The target is a SmpA / OmlA family protein from Cesiribacter andamanensis.

Target sequence: MSMRLLPILMLLLTGCSAEQDIQAWGRQYRQQQDYQSLKQVVARFPAGADTAYLSRLLGDPINMGFDYHYLVDSTGPDGCPVGAVFHISPEGTIDHWWLDQICE

Starting nanobody, numbered sequentially along the chain: QVQLVESGGGLVQAGGSLRLSCAASGRTFSLATMGWFRQAPGKEREFVAAISLSSGSTYYADSVKGRFTISRDNAKNTVYLQMNSLKPEDTAVYYCAADIVEVSRPSSEYFYDYWGQGTQVTVSS

In silico complex, binder last:
Amino acid sequence: MSMRLLPILMLLLTGCSAEQDIQAWGRQYRQQQDYQSLKQVVARFPAGADTAYLSRLLGDPINMGFDYHYLVDSTGPDGCPVGAVFHISPEGTIDHWWLDQICE
Amino acid sequence: QVQLVESGGGLVQAGGSLRLSCAASGRTFSLATMGWFRQAPGKEREFVAAISLSSGSTYYADSVKGRFTISRDNAKNTVYLQMNSLKPEDTAVYYCAADIVEVSRPSSEYFYDYWGQGTQVTVSS
Repeated sequence: MSMRLLPILMLLLTGCSAEQDIQAWGRQYRQQQDYQSLKQVVARFPAGADTAYLSRLLGDPINMGFDYHYLVDSTGPDGCPVGAVFHISPEGTIDHWWLDQICE
Repeated sequence: QVQLVESGGGLVQAGGSLRLSCAASGRTFSLATMGWFRQAPGKEREFVAAISLSSGSTYYADSVKGRFTISRDNAKNTVYLQMNSLKPEDTAVYYCAADIVEVSRPSSEYFYDYWGQGTQVTVSS
């Protein structure tokens, strides 16, 4: 491994990937369903992605028809589940997304 | 990764004005929302105002509508709270808060991850 002569390229890829790598946060969410990983995914979610991309990233959703919901293992200040909502456009792309309490 | 520093607090007579500032530093490019909360002695911290850093939309608690104005200076990553017609019940420690996602409930402190140390505002009668 040319080791130290590749660190700049590896650091740039790793630094950008580690800090802004939505795939790493998505993998953590699939494993732990924690608030911070889901929030980091929501903050980084790309415009124009479709439901297949979303499902690969976060796993199987709670499918509400026009929305996919992904919960974390906690409750918010009103006692409702906390999670992310991804709204599905008529064209099958995700056009709005947010993180909040999901009160029914 | 984000630090918030409030300034502009102080002592003012009822009917007077103050302008609070909140300077954000660090990884501020990721911030989507900034706002103000306040806590009077012996009371719970309550929402005052918030601004979306992407849309510029503003939100206010009913108790401050028409008297307080939140604004932003994008060039300096600074948010301001202009407080006019101050009343003794506005006396509190004012906290700046921020988050990396759009907060659908800007009045709920639960979703703000970053907080300043607070600045005291005292309104004498």

All structures and binding effects described here come from computation, not from measurement.

Trial 1 makes two replacements in the binder's CDR3 loop, V103R and Y110W, and the predicted effect is positive. V103 has no lasting contact with the target, whereas arginine reaches far enough to hydrogen-bond to target Y35 and the backbone of L99, despite coming near the like charge of K39. Tryptophan at binder position 110 still lies against target G76, P77 and V82, but gives up the tyrosine's contact with Y35. Binder E102 and S104 also gain backbone hydrogen bonds with target L99 and D100, respectively, which suggests that the loop sits better along this strand. Neither replacement can be credited alone. Both enter the template, the best design so far, on which each new trial is built.

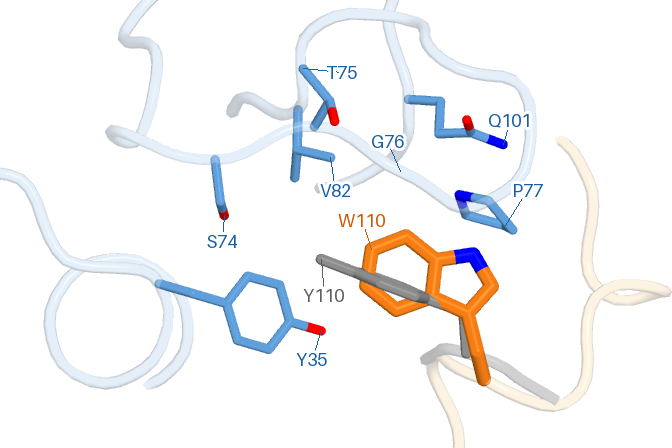
Y110W beside target Y35, G76, P77 and V82, with the old side chain in gray, the new one in orange and target residues in blue. Here and below, any dashes link polar atoms that lie close in one sampled model; some don't hold up in repeat predictions, and the text doesn't count them.

Trial 2 combines E102F with W110A. The predicted effect is strongly negative. The variant cannot be placed reliably on the target, so there are no new contacts to read. In the template, binder E102 bonds through its backbone to target L99, while W110 covers target G76, P77 and V82. Cutting that large ring down to a methyl group is a plausible cause, though the phenylalanine may contribute. The template is unchanged.

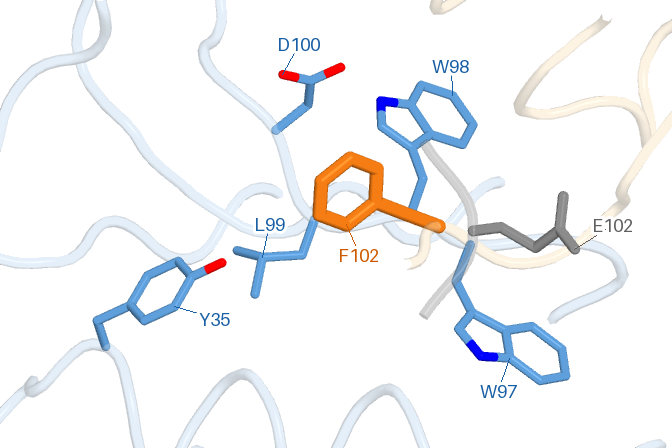
E102F with target W97, W98, L99 and D100.

Trial 3 tries E102M alone, with an essentially neutral predicted effect. Methionine preserves the backbone-to-backbone hydrogen bond with target L99 and rests against target W98. That packing brings no clear gain, and removing the negative charge has no clear cost, so the backbone may be what matters most here. The template keeps E102.

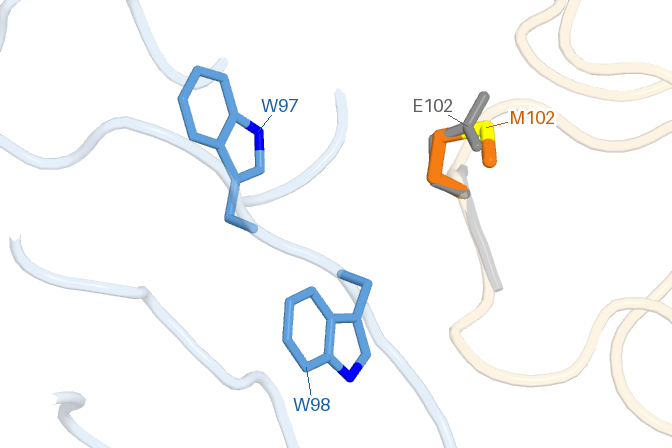
E102M next to target W97 and W98.

For trial 4, which pairs R103Y with F111Y, the predicted effect is negative. Binder Y103 hydrogen-bonds to target Y35 and K39, but lacks the arginine's bond to the L99 backbone. Binder Y111 trades the phenylalanine's packing against target Y35, D100 and Q101 for hydrogen bonds to D100 and Q101 and a backbone bond to K39. Meanwhile, binder V101 and E102 both lose contact with target L99. The new polar contacts apparently fail to make up for a looser fit along the strand, and neither replacement is kept.

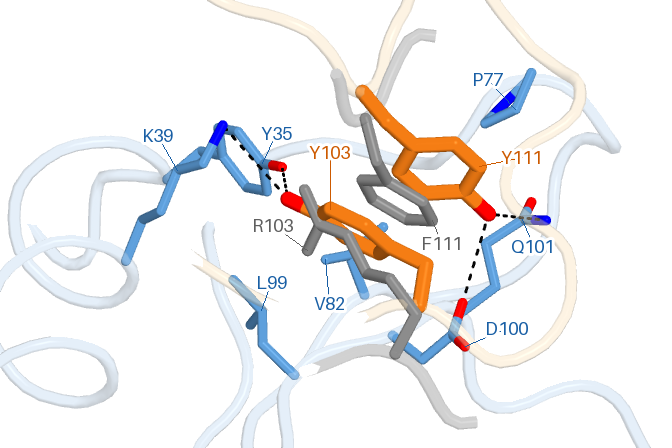
R103Y and F111Y among target Y35, K39, L99, D100 and Q101.

Trial 5 introduces I100V and D113N, and the predicted effect is negative by a wide margin. No dependable bound arrangement emerges. In the template, binder I100 lies against K39 and A43 on a target helix, and binder D113 forms a salt bridge with that same lysine. Valine is shorter than isoleucine, and asparagine has the shape of aspartate without its charge. Either could weaken the modelled hold on target K39, and both are dropped.

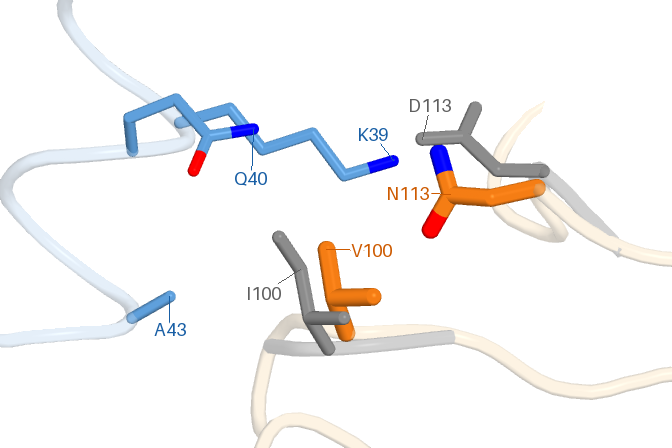
I100V and D113N, overlaid on the template's pose, near target K39, Q40 and A43.

V101P and R103G make up trial 6. Their predicted effect is strongly negative, and the binder's position becomes uncertain. Binder V101 normally nestles between the target's helix (K39, V42, A43) and strand (L99), while R103 bonds to target Y35 and L99. Proline restricts the backbone and removes its amide hydrogen, and glycine removes a side chain and adds flexibility. Lost contacts or an altered loop shape could each be responsible. The template stays as it is.

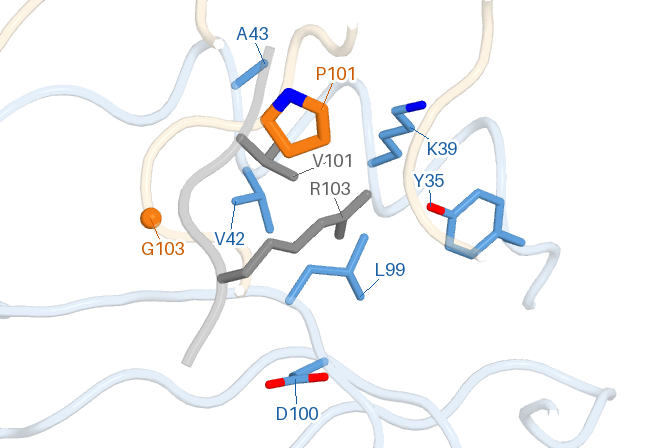
V101P and R103G with target Y35, K39, V42, A43 and L99.

Trial 7 pairs W110L with F111Y and has a large negative predicted effect. The resulting complex is too uncertain to inspect. These replacements alter neighboring binder rings: W110, which lies on target G76, P77 and V82, and F111, which lies on target Y35, D100 and Q101. Leucine offers less surface, and tyrosine adds a hydroxyl that needs a partner, but this trial cannot separate their effects. Neither is carried forward.

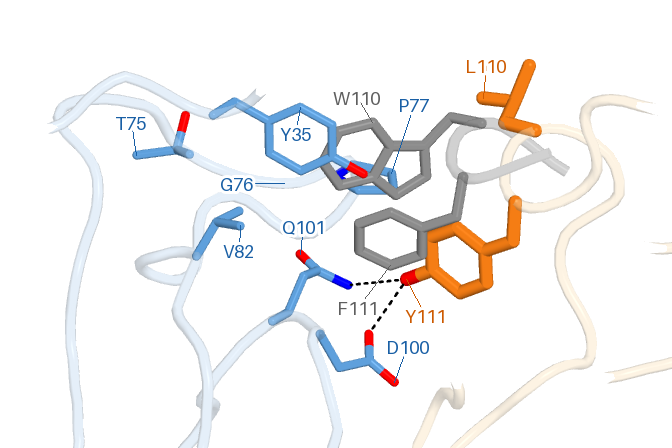
W110L and F111Y beside target Y35, P77, V82, D100 and Q101.

In trial 8 the replacement is R105K, and the predicted effect is positive. Both side chains are positively charged, and either residue makes a backbone hydrogen bond with target D100. The visible difference lies nearby, where binder R103 now also packs against target D100. The slimmer lysine may let the loop settle, although its own contacts do not explain the gain. K105 joins the template.

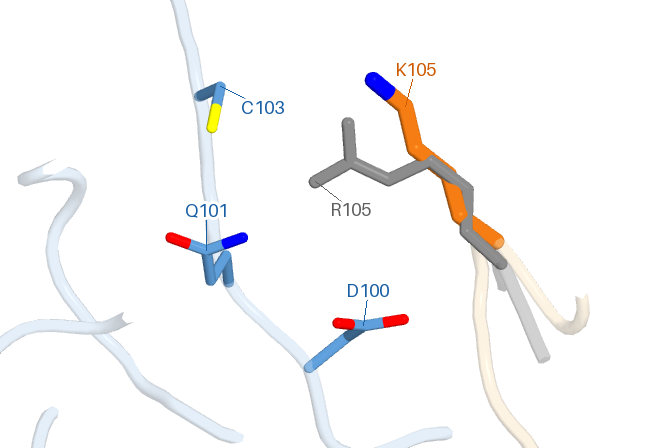
R105K near target D100, Q101 and C103.

Trial 9 makes the binder replacement D99N. The predicted effect is strongly negative. Aspartate forms a salt bridge with target K39, whereas asparagine makes no persistent target contact. Elsewhere, binder R27 approaches the like charge of target R44, while binder R103 is no longer close to target K39. Because aspartate and asparagine are nearly the same size, this single replacement points to the negative charge as the important feature. The template retains D99.

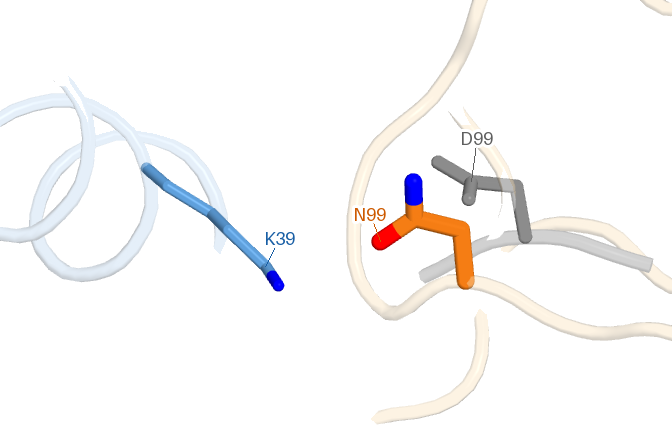
D99N beside target K39.

Trial 10 takes W110L by itself, and its predicted effect is negative. Where tryptophan spans target G76, P77 and V82, leucine reaches only P77. The neighboring binder F111 also loses its packing against target D100 and Q101. Broad aromatic rings lie well against glycine and proline, and this one may also support its neighbor, so hydrophobicity alone seems insufficient. W110 stays.

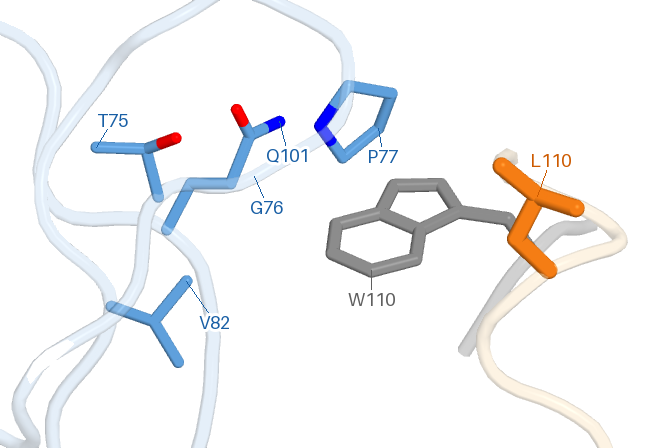
W110L with target G76, P77 and V82.

Trial 11 combines I100L and D113Q, giving a strongly negative predicted effect. The model finds no convincing way to seat this variant. Leucine moves the branch point of the side chain that fits against target K39 and A43, and neutral glutamine cannot reproduce the salt bridge from binder D113 to target K39. Loss of that charge is shared with trial 5, but binder position 100 changes both times, so the cause remains open. Both replacements are discarded.

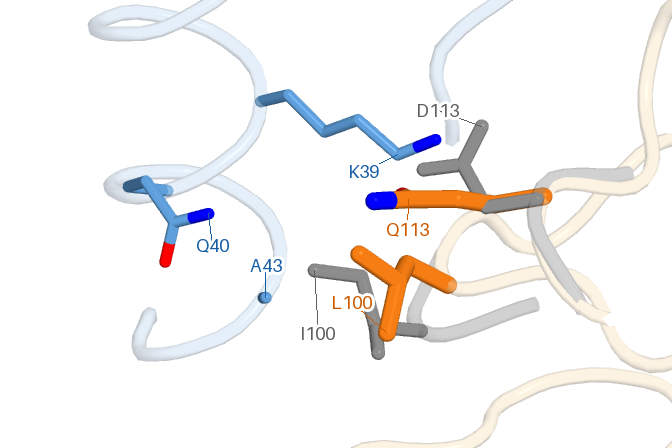
I100L and D113Q, overlaid on the template's pose, with target K39, Q40 and A43.

Trial 12 returns to W110L with F111Y, now on the template containing K105. Again the predicted effect is strongly negative, with no trustworthy placement of the binder. Trial 10 makes a useful comparison, since W110L alone costs less on this same template. Adding F111Y therefore does further harm when position 110 is leucine, perhaps because the hydroxyl is hard to accommodate in an already loosened patch. The template keeps both of its rings.

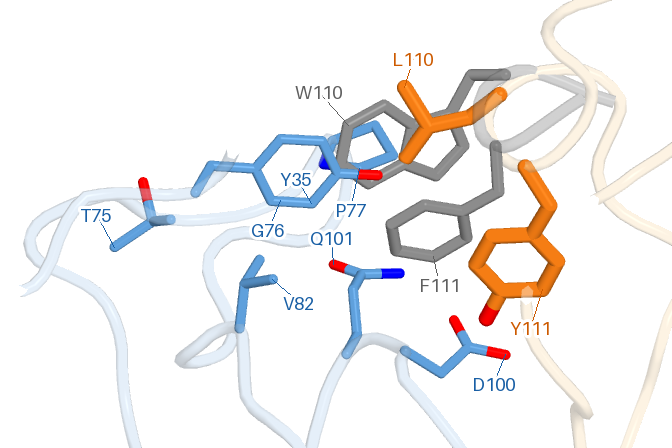
W110L and F111Y, overlaid on the template's pose, near target Y35, P77, V82, D100 and Q101.

With S104A, in trial 13, the predicted effect is about neutral. Alanine loses the serine's side-chain hydrogen bond to target D100 and packs against that residue instead. The backbone bond with D100 and the contact with target W98 both survive. The hydroxyl thus appears dispensable, as often happens when water can serve equally well as a partner. Without a gain, S104 remains in the template.

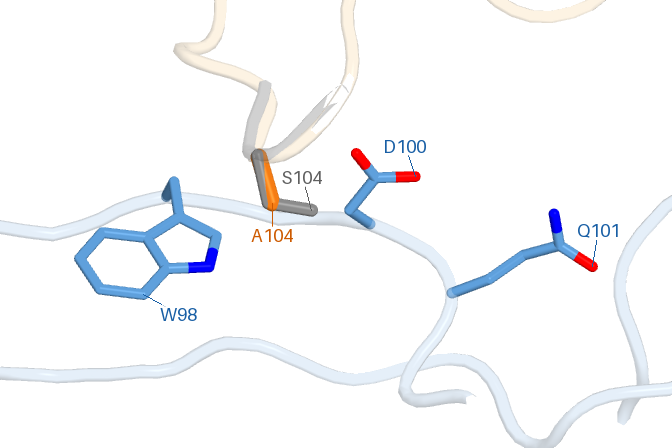
S104A next to target W98, D100 and Q101.

Trial 14 tests V101I, and the predicted effect comes out negative. Isoleucine still touches target K39, V42 and L99, but no longer A43. Binder E102 loses both its packing against target W98 and its backbone bond with L99, and binder R103 comes off target D100. New hydrogen bonds from binder F111 to target K39 and from D113 to target Q36 do not compensate. One extra carbon may be enough to wedge the loop away from the strand, so V101 is retained.

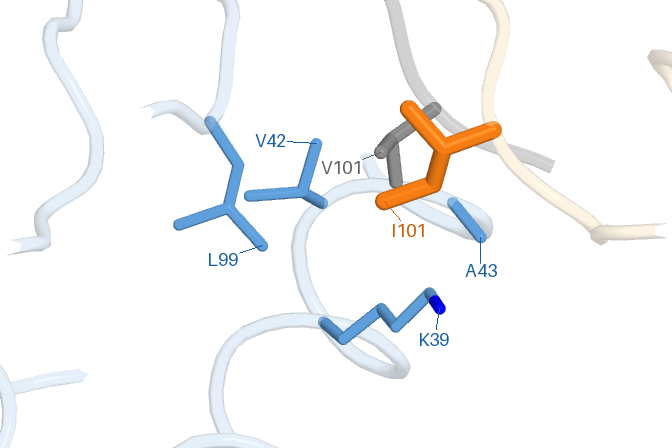
V101I among target K39, V42, A43 and L99.

Trial 15 makes the replacement I100F, for a negative predicted effect. Isoleucine fits against target K39 and A43, while phenylalanine only grazes A43. A larger side chain need not make more contact: the rigid ring seems to follow this helix surface less well than the branched aliphatic chain. The template keeps I100.

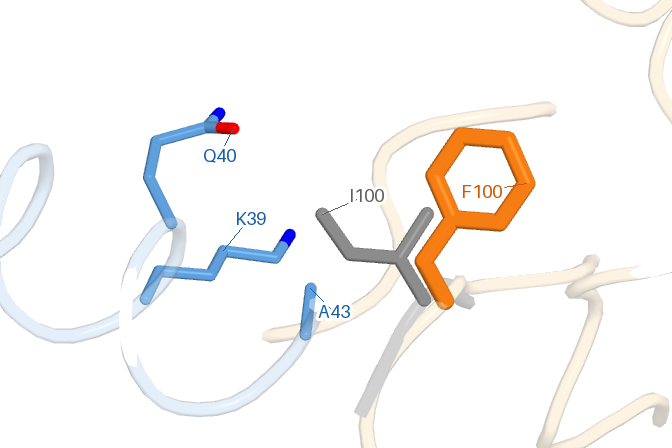
I100F beside target K39, Q40 and A43.

Trial 16 introduces E102P. Here the predicted effect is positive. Like glutamate in the current template, proline lies against target W98 and makes the backbone-to-backbone bond with L99, which it can accept through its carbonyl. The contacts alone therefore do not explain the gain. A reasonable inference is that proline holds the loop in a shape suited to the strand, which would also fit the neutral result with flexible methionine. P102 enters the template.

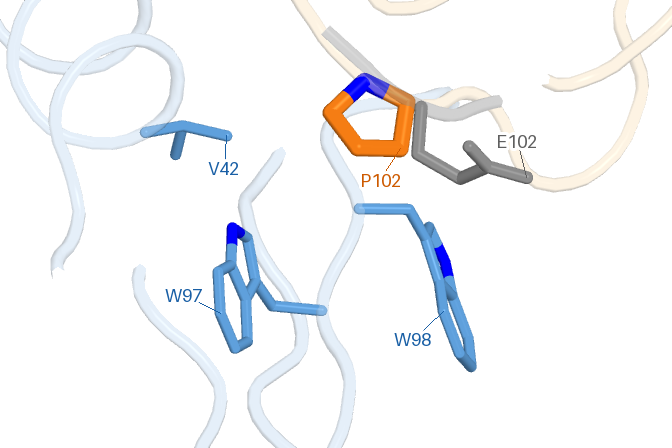
E102P with target V42, W97 and W98.

For S104K together with F111Q, in trial 17, the predicted effect is positive. Lysine gives up the serine's side-chain hydrogen bond but keeps the backbone bond with target D100. It lies along target W98 and D100, where its charge may complement the aspartate. Glutamine exchanges the phenylalanine's packing against target D100 and Q101 for a hydrogen bond to D100. Binder W110 gains contact with target Y35 and D100, possibly using room left by the departed ring, and F29 in the binder's CDR1 now meets target R44. Both replacements are carried forward, with their separate contributions unknown.

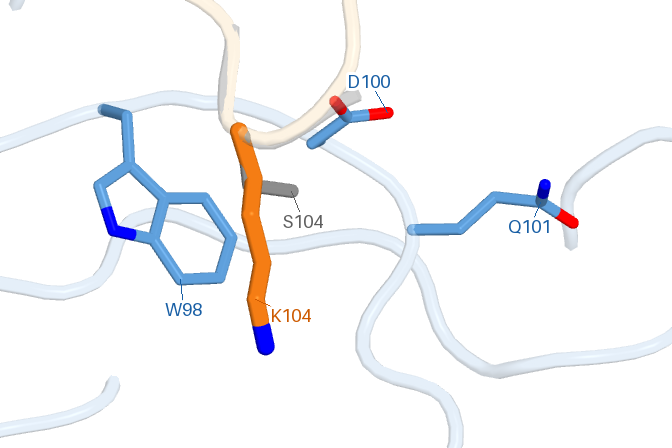
S104K near target W98, D100 and Q101.

Trial 18 tries R103S, and the predicted effect is large and negative. Serine hydrogen-bonds to target D100, but loses the arginine's bonds to target Y35 and the L99 backbone, along with its packing against D100. Binder W110 picks up target V82, and binder Q111 bonds to target K39 and L99, without making good the loss. The arginine's ability to bridge helix and strand seems to outweigh any repulsion from target K39. R103 stays in the template.

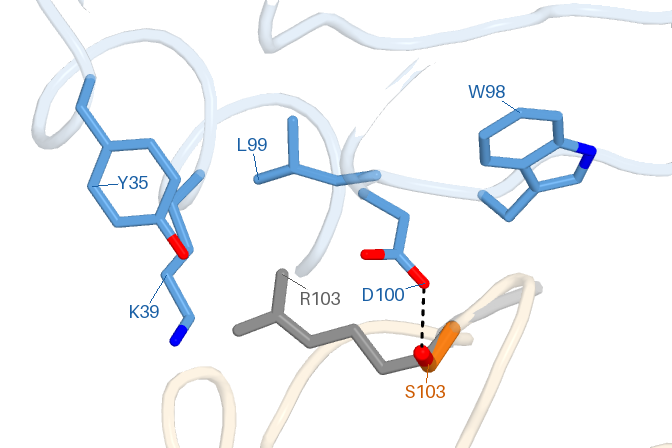
R103S among target Y35, K39, L99 and D100.

Trial 19 pairs W110F with Q111F, and the predicted effect is negative. Binder F110 touches only target P77, where tryptophan reaches Y35, P77, D100 and Q101. Binder F111 packs against target Y35, V82, D100 and Q101, but cannot make the glutamine's hydrogen bond. The reduced coverage at position 110 recalls W110L, though either replacement could contribute here. Neither is adopted.

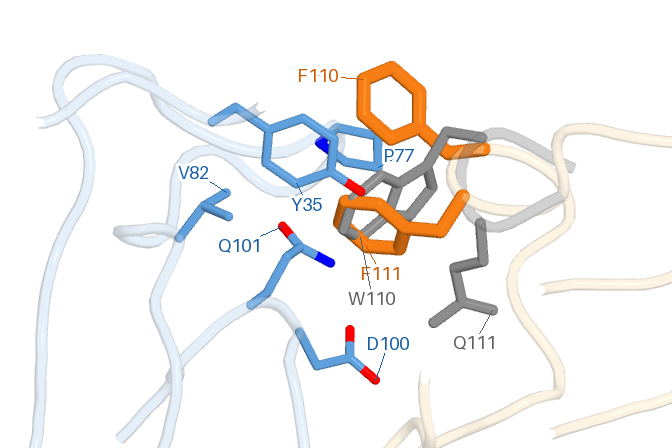
W110F and Q111F with target Y35, P77, V82, D100 and Q101.

The best design overall is the template from trial 17, which carries E102P, V103R, S104K, R105K, Y110W and F111Q. It is predicted to be a far better binder than the starting nanobody, and its interface is modelled with confidence.

Final sequence: QVQLVESGGGLVQAGGSLRLSCAASGRTFSLATMGWFRQAPGKEREFVAAISLSSGSTYYADSVKGRFTISRDNAKNTVYLQMNSLKPEDTAVYYCAADIVPRKKPSSEWQYDYWGQGTQVTVSS

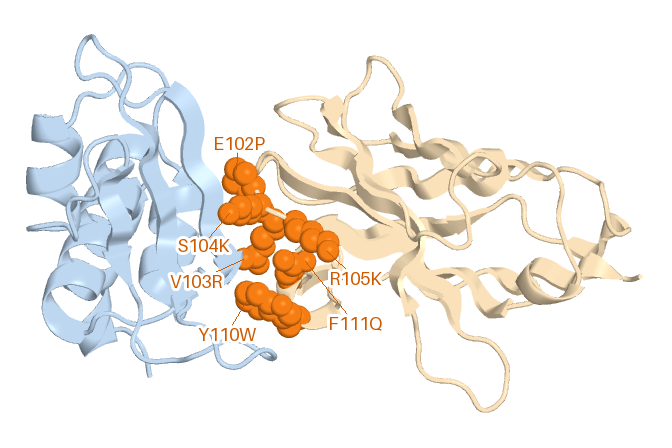
The whole final complex, with the target in pale blue, the binder in pale orange and side chains that differ from the start as orange spheres.

Against this target, the predictions favor a CDR3 loop that engages the helix around K39, the strand from W98 to Q101 and the loop at P77 together. On the helix side, they favor acidic residues paired with target K39, clearly at binder position 99 and probably at 113, which is never changed alone. Compact branched side chains complete that surface, with isoleucine at binder position 100 and valine at 101.

Along the strand, the predictions favor backbone hydrogen bonds from binder positions 102, 104 and 105, with proline at 102 and lysine at 105. Position 104 is tolerant, accepting serine, alanine or, alongside Q111, lysine. Binder position 103 does best with arginine, a long hydrogen-bond donor that reaches both target Y35 and L99. Over target P77, the preference is for a broad tryptophan at binder position 110, with glutamine a suitable neighbor at 111.

The changes to avoid in the binder, by these predictions, are neutralizing the acidic partners of target K39, adding bulk at 100 or 101, shortening 103, shrinking 110 and placing tyrosine at 111, though that last replacement is seen only in combinations. New contacts elsewhere are not expected to pay off if they come at the expense of the backbone pairing with target L99.